# Mutating a helical minibinder against a Legionella DUF262 protein

The starting design was a 74-residue minibinder that laid two helices across a DUF262 domain-containing protein from Legionella. Every structure and effect described here was computed, and none was measured.

Target sequence: MKVSHDNIETFIYTPGKYLIIPDFQRPYSWDKANIASFIEDLKYVMEKDINHFFGSIVYINDGHNKTIIDGQQRATTVLLMLTALYHIIESNSSLSNIPAEAIREQYLYNSQPYSEEQNRIKLRTVTTDNEIFELIFEKKKLVNNQKGSKLYQAYEHFYAYFKEKDTLHKYINALSKFEIVTIALDSSDDNPQKIFESINSTGKPLTDGDKIR

Starting binder: SELDRAIDFWRNLFVEVEEDFNELREKYIGAQKSDAFRRERDRLLEKFERLLKKAVKRLQKAIEEDEKRRARNQ

This is the structural model for those sequences.
Amino acid sequence: MKVSHDNIETFIYTPGKYLIIPDFQRPYSWDKANIASFIEDLKYVMEKDINHFFGSIVYINDGHNKTIIDGQQRATTVLLMLTALYHIIESNSSLSNIPAEAIREQYLYNSQPYSEEQNRIKLRTVTTDNEIFELIFEKKKLVNNQKGSKLYQAYEHFYAYFKEKDTLHKYINALSKFEIVTIALDSSDDNPQKIFESINSTGKPLTDGDKIR
Amino acid sequence: SELDRAIDFWRNLFVEVEEDFNELREKYIGAQKSDAFRRERDRLLEKFERLLKKAVKRLQKAIEEDEKRRARNQ
Repeated sequence: MKVSHDNIETFIYTPGKYLIIPDFQRPYSWDKANIASFIEDLKYVMEKDINHFFGSIVYINDGHNKTIIDGQQRATTVLLMLTALYHIIESNSSLSNIPAEAIREQYLYNSQPYSEEQNRIKLRTVTTDNEIFELIFEKKKLVNNQKGSKLYQAYEHFYAYFKEKDTLHKYINALSKFEIVTIALDSSDDNPQKIFESINSTGKPLTDGDKIR
Repeated sequence: SELDRAIDFWRNLFVEVEEDFNELREKYIGAQKSDAFRRERDRLLEKFERLLKKAVKRLQKAIEEDEKRRARNQ
């Protein structure tokens, strides 16, 4: 086990790797108020030029994967923001000095052609959300019952907010000021993923920091 | 149950991590590159690394005992 002080941008920067949220985790659940608060934290960081503590993330680093055991709501929120920014900048590159391709390759997609993998999207989340995230990323049509997803609603919130802005790279750069504590569990020890799967099966939810702030 | 207590211990550690790192940030606003900040940060990281190792071991043991208890009660 290693406990480190880091930032969310460094954590999600995953060249050639995947971010895994196991199926025993709850689906994405941040609502409009949570997304609005996150955007206010971005603006505060940018305006005051200070760091913001973004809580903790528990994960297993297992070869090409980071498997998130706790903190998945915050990590998914940042990836939804980056997906919205990627789509906006792709359609109008004058809004950012960071190219859309750089956002895609650094945080969202593994485009290396060394294998015939069908799914190269870096985020792999719980089954119900994962299908919706793939539709969002690929700009494919969602059906009405999928539009009720909190994951889709968060993406739409970010898209609506950022389409009205310029200098979008400043919001991306602000992520390096979102400080986290990472708890890297060693997969070679007592199989920590199995422990947290067992706890989740008791019906008692894993701790997250959503109610502290 | 011991399993419930072990889960609560794990949860309370995350509350404490977030509280202590927020307090550290507030104490050193504008001085987060200072040697004093780094020393206190590193002390907190070491503290929580020890406590979280204990929490994982306690959870593992509590899960094993709960599985044994359920097997005996069937």

On the binder's first helix, Trp10, Phe14 and Phe21 covered a largely hydrophobic target surface including Phe196, Val58, Ile183, Val181 and Phe53, while Asp8 and Glu18 formed salt bridges. The second helix ran from the target's N-terminal strand to its helix around Ile195 and Ile199.

## 1. Arg25→Glu and Leu45→Phe

Binder Arg25 rested against target His52, and Leu45 against target Val3, Ser4 and His5. With both replaced, predicted affinity decreased. Glu25 hydrogen-bonded to target His52 and the Phe53 backbone, while Phe45 reached target Val181 but left Val3 and Ser4. Poorer coverage of that strand may have outweighed the new bonds.

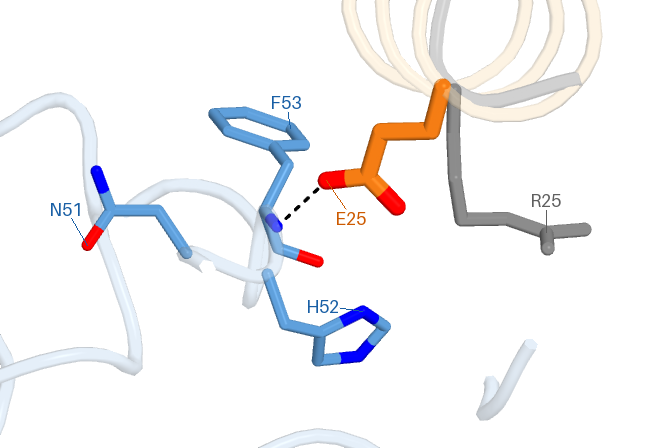
Arg25→Glu near target Asn51, His52 and Phe53, with the old binder overlaid on the new pose, the old side chain gray, the new one orange and target residues blue. These views use one predicted model apiece and draw its polar contacts as dashes; a bond that most other predictions lack is treated as absent in the text.

## 2. Phe14→Val, Phe21→Tyr and Lys53→Val

Binder Phe14 touched target Ser56, Val58 and Ile183; Phe21 met target His5, Phe53 and Val181; and Lys53 lay against target Met1. Computed binding went down sharply, and no reliable bound arrangement emerged. Removing one ring and adding a hydroxyl to another may have disrupted the hydrophobic face.

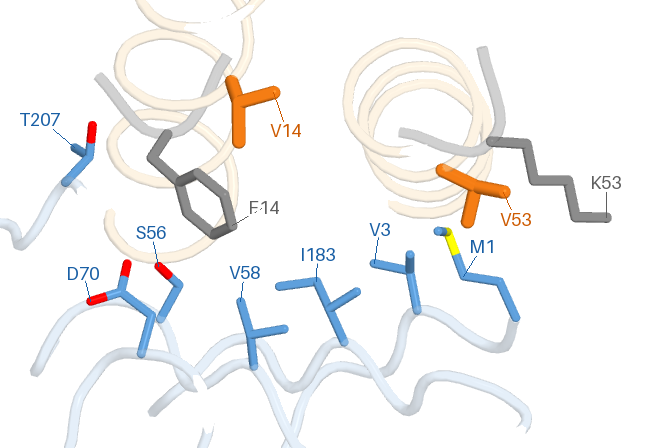
Phe14→Val and Lys53→Val overlaid on the earlier pose, with target Met1, Val58 and Ile183.

## 3. Arg11→Tyr, Glu18→Trp and Leu45→Trp

Binder Arg11 hydrogen-bonded to the target's Pro205 backbone, Glu18 paired with target Arg74 and Arg213, and Leu45 covered the N-terminal strand. The modelled interaction got much weaker. The binder could not be placed with confidence, perhaps because three bulky rings crowded the interface and displaced its polar links.

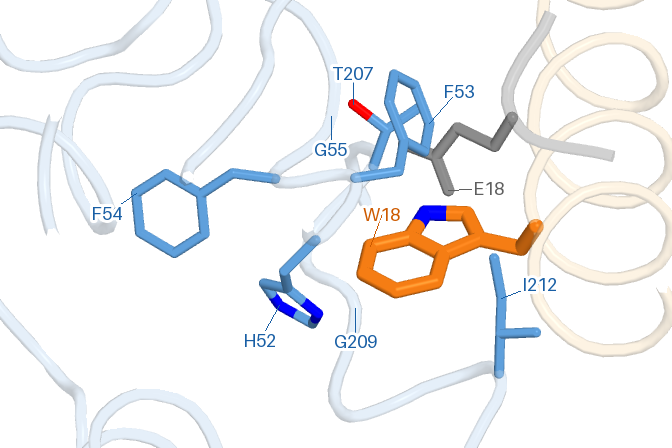
Glu18→Trp with target Phe53, Gly55 and Ile212.

## 4. Glu18→Arg and Phe48→Ile

Besides forming salt bridges, binder Glu18 touched target Phe53 and Gly55, whereas Phe48 only grazed target Val3. This pair caused a large decrease in predicted affinity. Ile48 reached target Val181, but Arg18 merely lay against target Arg213. Placing a positive charge beside the target's arginines was the likelier problem.

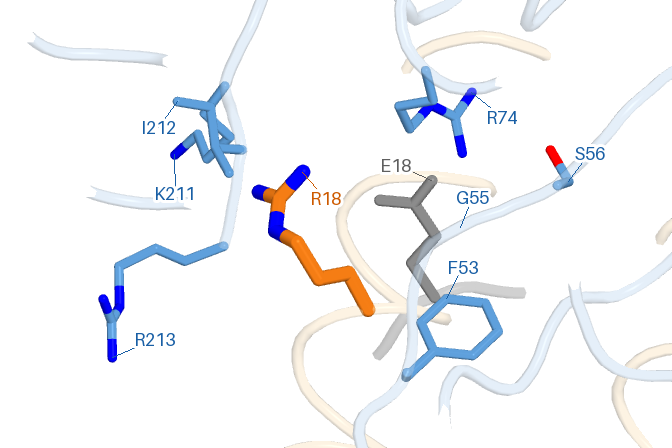
Glu18→Arg with target Phe53, Arg74 and Arg213.

## 5. Asp8→Asn, Glu18→Ile and Phe21→Trp

Binder Asp8 paired with target Lys204 and Glu18 with the target's arginines, while Phe21 sat on target His5, Phe53 and Val181. Computed binding went down. Trp21 kept the same partners, but Asn8 made no lasting contact and Ile18 leaned on target Phe53 and Ile212. That packing probably could not replace the salt bridges.

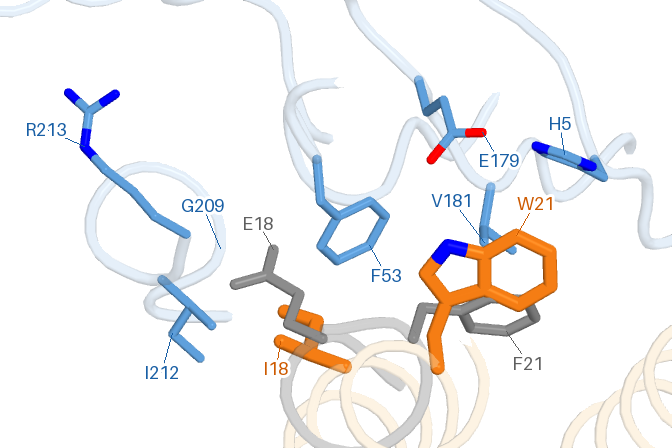
Phe21→Trp and Glu18→Ile with target His5, Phe53, Val181 and Ile212.

## 6. Asp4→Glu, Asn22→Asp and Leu45→Phe

Binder Asp4 brushed target Lys204, Asn22 touched target Phe53, and Leu45 lay along the N-terminal strand. The mutant's modelled interaction was far weaker. Glu4 had no stable partner, Asp22 scarcely reached target Arg213, and Phe45 met target His5 and Val181. Binder Glu49 lost its hydrogen bond to the target's Val3 backbone, suggesting a poorer fit along the strand.

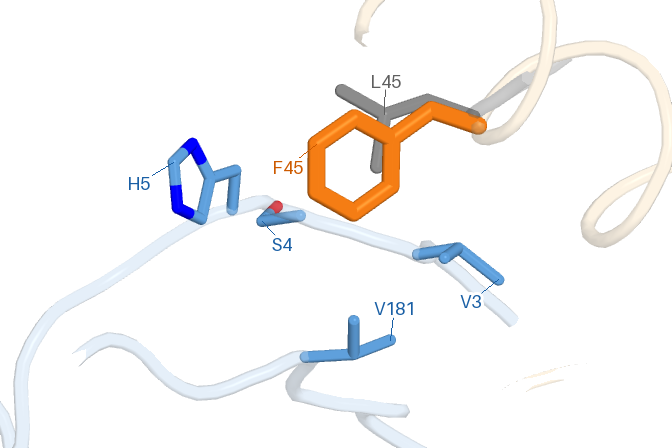
Leu45→Phe with target Val3, Ser4, His5 and Val181.

## 7. Val17→Met and Leu45→Phe

Binder Val17 contacted target Val181, and Leu45 spanned target Val3 to His5. Enlarging both decreased predicted affinity. Met17 added target Phe53, while Phe45 kept only target Ser4 and His5. Binder Phe21 lost target His5 and Val181, so the larger side chains may have displaced a useful neighbour.

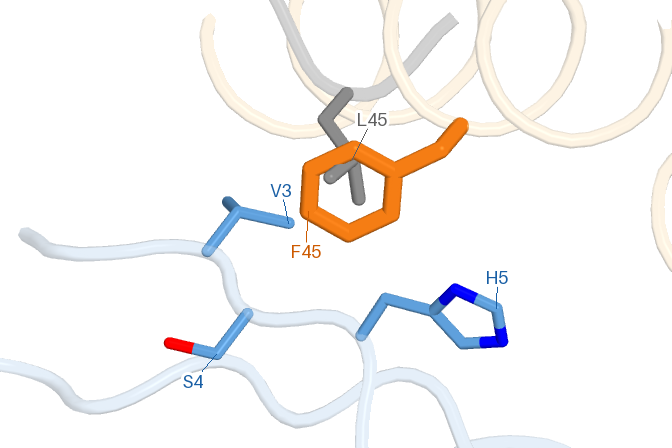
Leu45→Phe with target Val3, Ser4 and His5.

## 8. Phe21→Val and Leu59→Trp

Binder Phe21 nestled among target His5, Phe53 and Val181, and Leu59 touched target Ile199. Computed binding fell steeply, leaving no trustworthy pose. Valine may have left a gap, or tryptophan may have crowded the target helix.

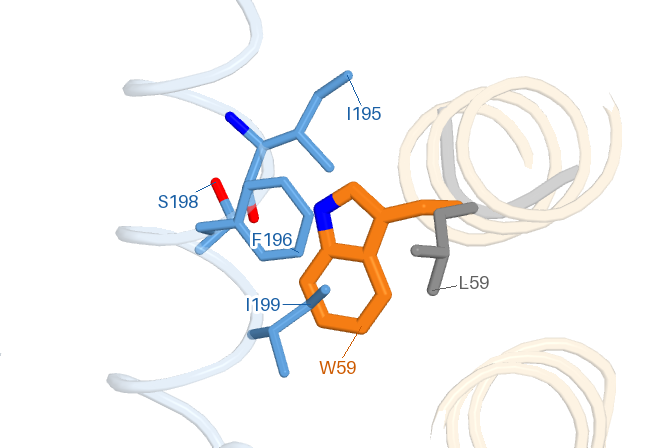
Leu59→Trp overlaid on the earlier pose, with target Ile195, Phe196, Ser198 and Ile199.

## 9. Asp4→Gly and Trp10→Tyr

Binder Asp4 was only just in contact with target Lys204, whereas Trp10 covered target Val58 and Phe196. Predicted affinity decreased greatly. The binder shifted, with Tyr10 hydrogen-bonding to target Asp70 and touching Ile199. The smaller ring plausibly anchored it less well, and glycine may have loosened the helix.

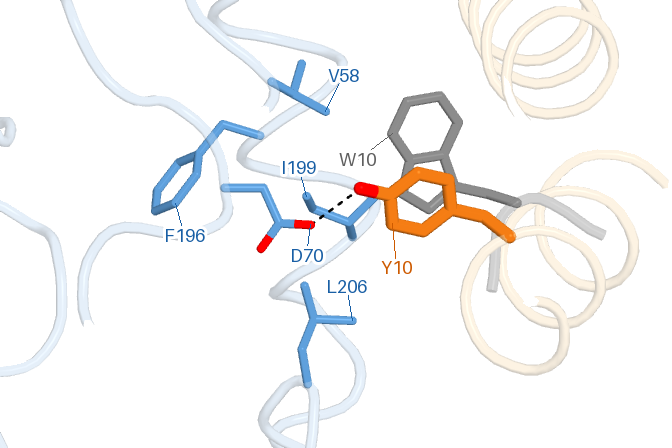
Trp10→Tyr with target Val58, Asp70, Phe196 and Ile199.

## 10. Trp10→Tyr and Arg11→Leu

Binder Trp10 lay on target Val58 and Phe196, and Arg11 engaged target Pro205 and Thr207. Here the modelled interaction got weaker. Tyr10 touched target Phe196 and Ile199 but missed Val58, while Leu11 met target Lys204 and Leu206. Tyrosine again seemed a poor substitute for the broad indole ring, although it was never tested alone.

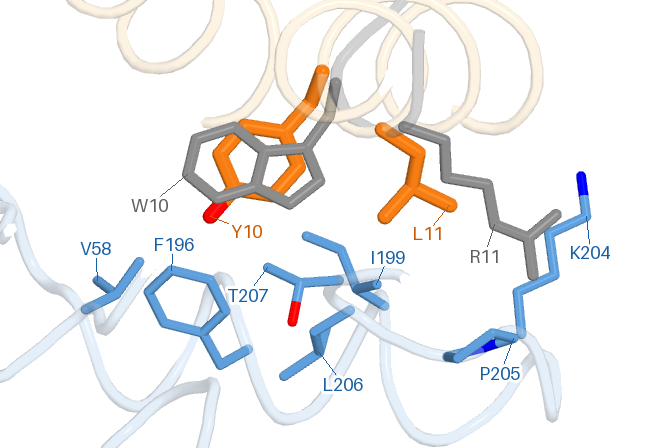
Arg11→Leu and Trp10→Tyr with target Val58, Phe196, Lys204 and Leu206.

## 11. Phe21→Asn, Leu45→Ile and Leu52→Asp

Binder Phe21 and Leu45 both bordered target His5, and Leu52 contacted target Met1 and Ile183. A large drop in computed binding followed, with no dependable placement of the binder. Burying an amide and a carboxylate against hydrophobic surfaces was probably costly, since both must shed water.

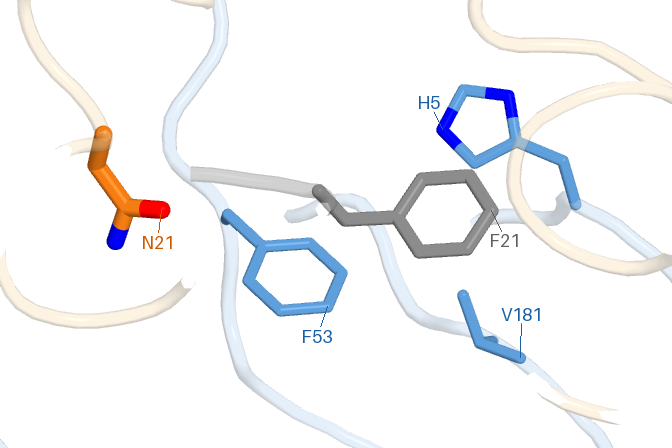
Phe21→Asn overlaid on the earlier pose, with target His5, Phe53 and Val181.

## 12. Arg11→Gln and Phe21→Val

Binder Arg11 held the target's Pro205 backbone, and Phe21 filled the site by target Phe53 and Val181. The modelled interaction became much weaker, and the pose was uncertain. Both mutants containing Val21 had behaved this way, suggesting that the site needed a larger side chain.

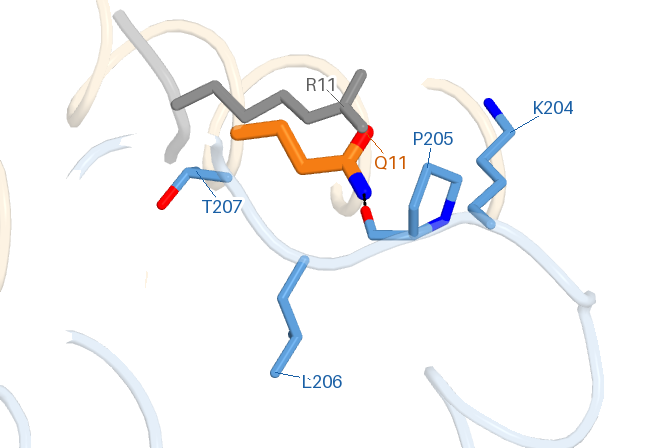
Arg11→Gln with target Lys204, Pro205, Leu206 and Thr207.

## 13. Arg41→Tyr, Leu52→Tyr and Lys53→Val

Binder Arg41 touched target His5, Leu52 met target Met1 and Ile183, and Lys53 also lay against Met1. Predicted affinity decreased sharply. Tyr41 hydrogen-bonded to target Glu179, Tyr52 traded target Met1 for Val3, and Val53 stayed on Met1. Binder Glu49 lost its backbone hydrogen bond, perhaps because Tyr52 crowded the strand. The starting binder remained the best design so far.

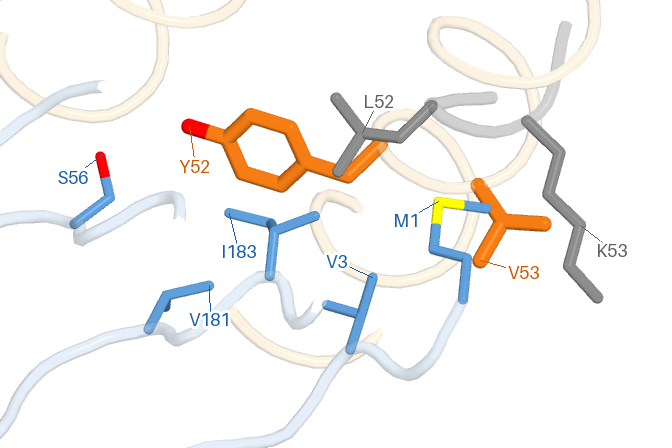
Leu52→Tyr and Lys53→Val with target Met1, Val3 and Ile183.

## 14. Arg11→Leu, Arg25→His and Gln60→Gly

Binder Arg11 contacted target Pro205 and Thr207, Arg25 touched target His52, and Gln60 met target Asp190 and Ile195. Computed binding went up, and this mutant became the best design so far. Leu11 settled against target Leu206, His25 touched target Phe53 and hydrogen-bonded to Glu179, and Gly60 had no consistent partner. The new packing and hydrogen bond may both have helped, but Leu11 had also appeared in the weaker mutant 10, and no single mutation can take the credit.

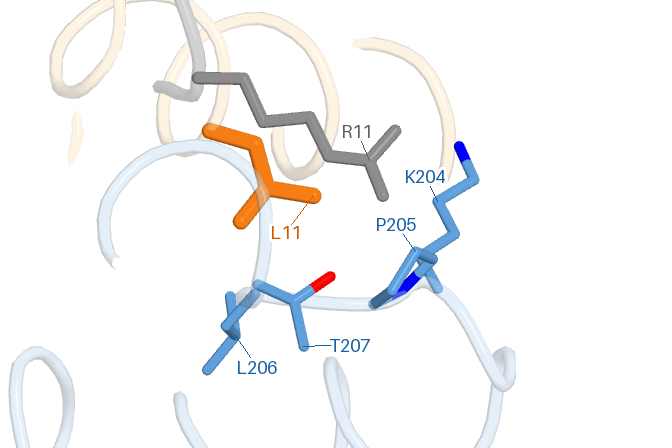
Arg11→Leu with target Lys204, Pro205, Leu206 and Thr207.

## 15. Leu45→Tyr, Glu49→Pro and Leu52→Asn

In mutant 14, binder Leu45 covered target Val3 to His5 and Val181, Glu49 hydrogen-bonded to the Val3 backbone, and Leu52 touched target Met1 and Ile183. Replacing them made the modelled interaction far weaker, with no credible pose. Proline probably distorted the second helix, while the other mutations may have spoiled its hydrophobic fit.

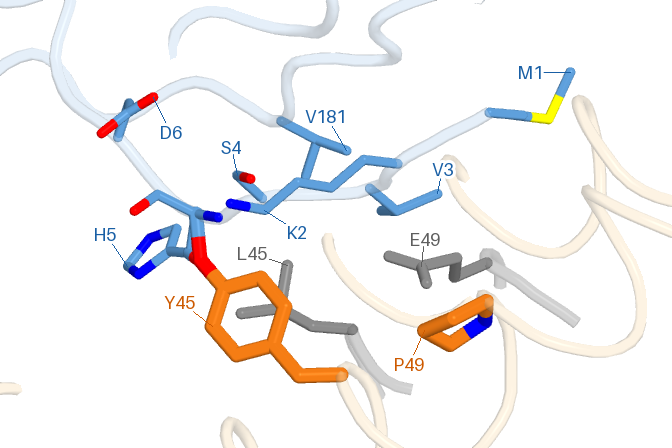
Leu45→Tyr and Glu49→Pro with target Lys2, Val3, His5 and Val181.

## 16. Phe14→Leu and His25→Tyr

Again in mutant 14, binder Phe14 lay on target Val58 and Ile183, and His25 engaged target Phe53 and Glu179. Predicted affinity increased, and both mutations were kept. Leu14 retained only Val58, while Tyr25 hydrogen-bonded to target His5 and Glu179 and rested against Asn51 and Phe53. A ring tipped with a hydroxyl suits such a mixed surface and may explain the gain, although the mutations were not separated.

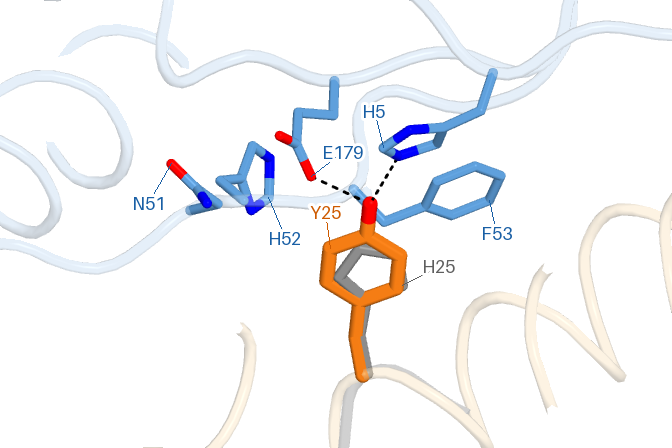
His25→Tyr with target His5, Asn51, Phe53 and Glu179.

## The resulting design and what the target favors

Mutant 16 was the best overall, with predicted affinity far above that of the start. It carried Arg11→Leu, Phe14→Leu, Arg25→Tyr (by way of histidine) and Gln60→Gly.

Final binder: SELDRAIDFWLNLLVEVEEDFNELYEKYIGAQKSDAFRRERDRLLEKFERLLKKAVKRLGKAIEEDEKRRARNQ

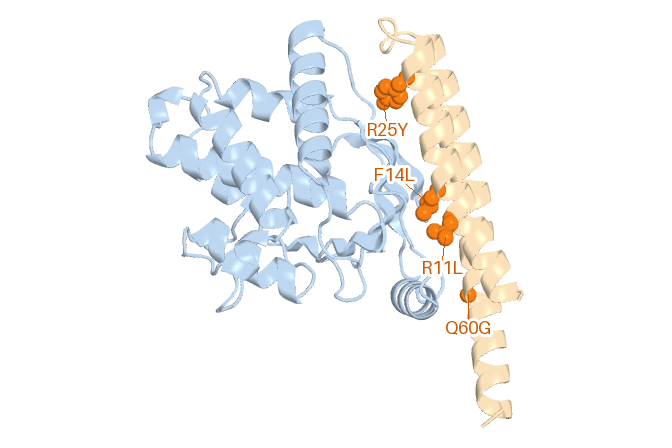
The whole final complex, with the target pale blue, the binder pale orange and side chains that differ from the start as orange spheres.

Because every mutant combined mutations, preferences at single positions are inferences. The predictions favor a hydrophobic first helix, with binder Trp10 over target Val58 and Phe196, Leu11 against target Leu206, Leu14 on Val58, and Phe21 on target Phe53 and Val181. Around that face, they favor acidic binder residues at 8 and 18, facing target Lys204 and Arg74, and tyrosine at 25, bridging target His5 and Glu179. On the second helix, they favor leucines at 45, 52 and 59, with Glu49 holding the backbone of the target's N-terminal strand.

The same predictions argue against tyrosine at binder position 10, loss of the negative charge at 18, small side chains at 21, aromatic rings at 45, proline at 49 and polar residues at 52.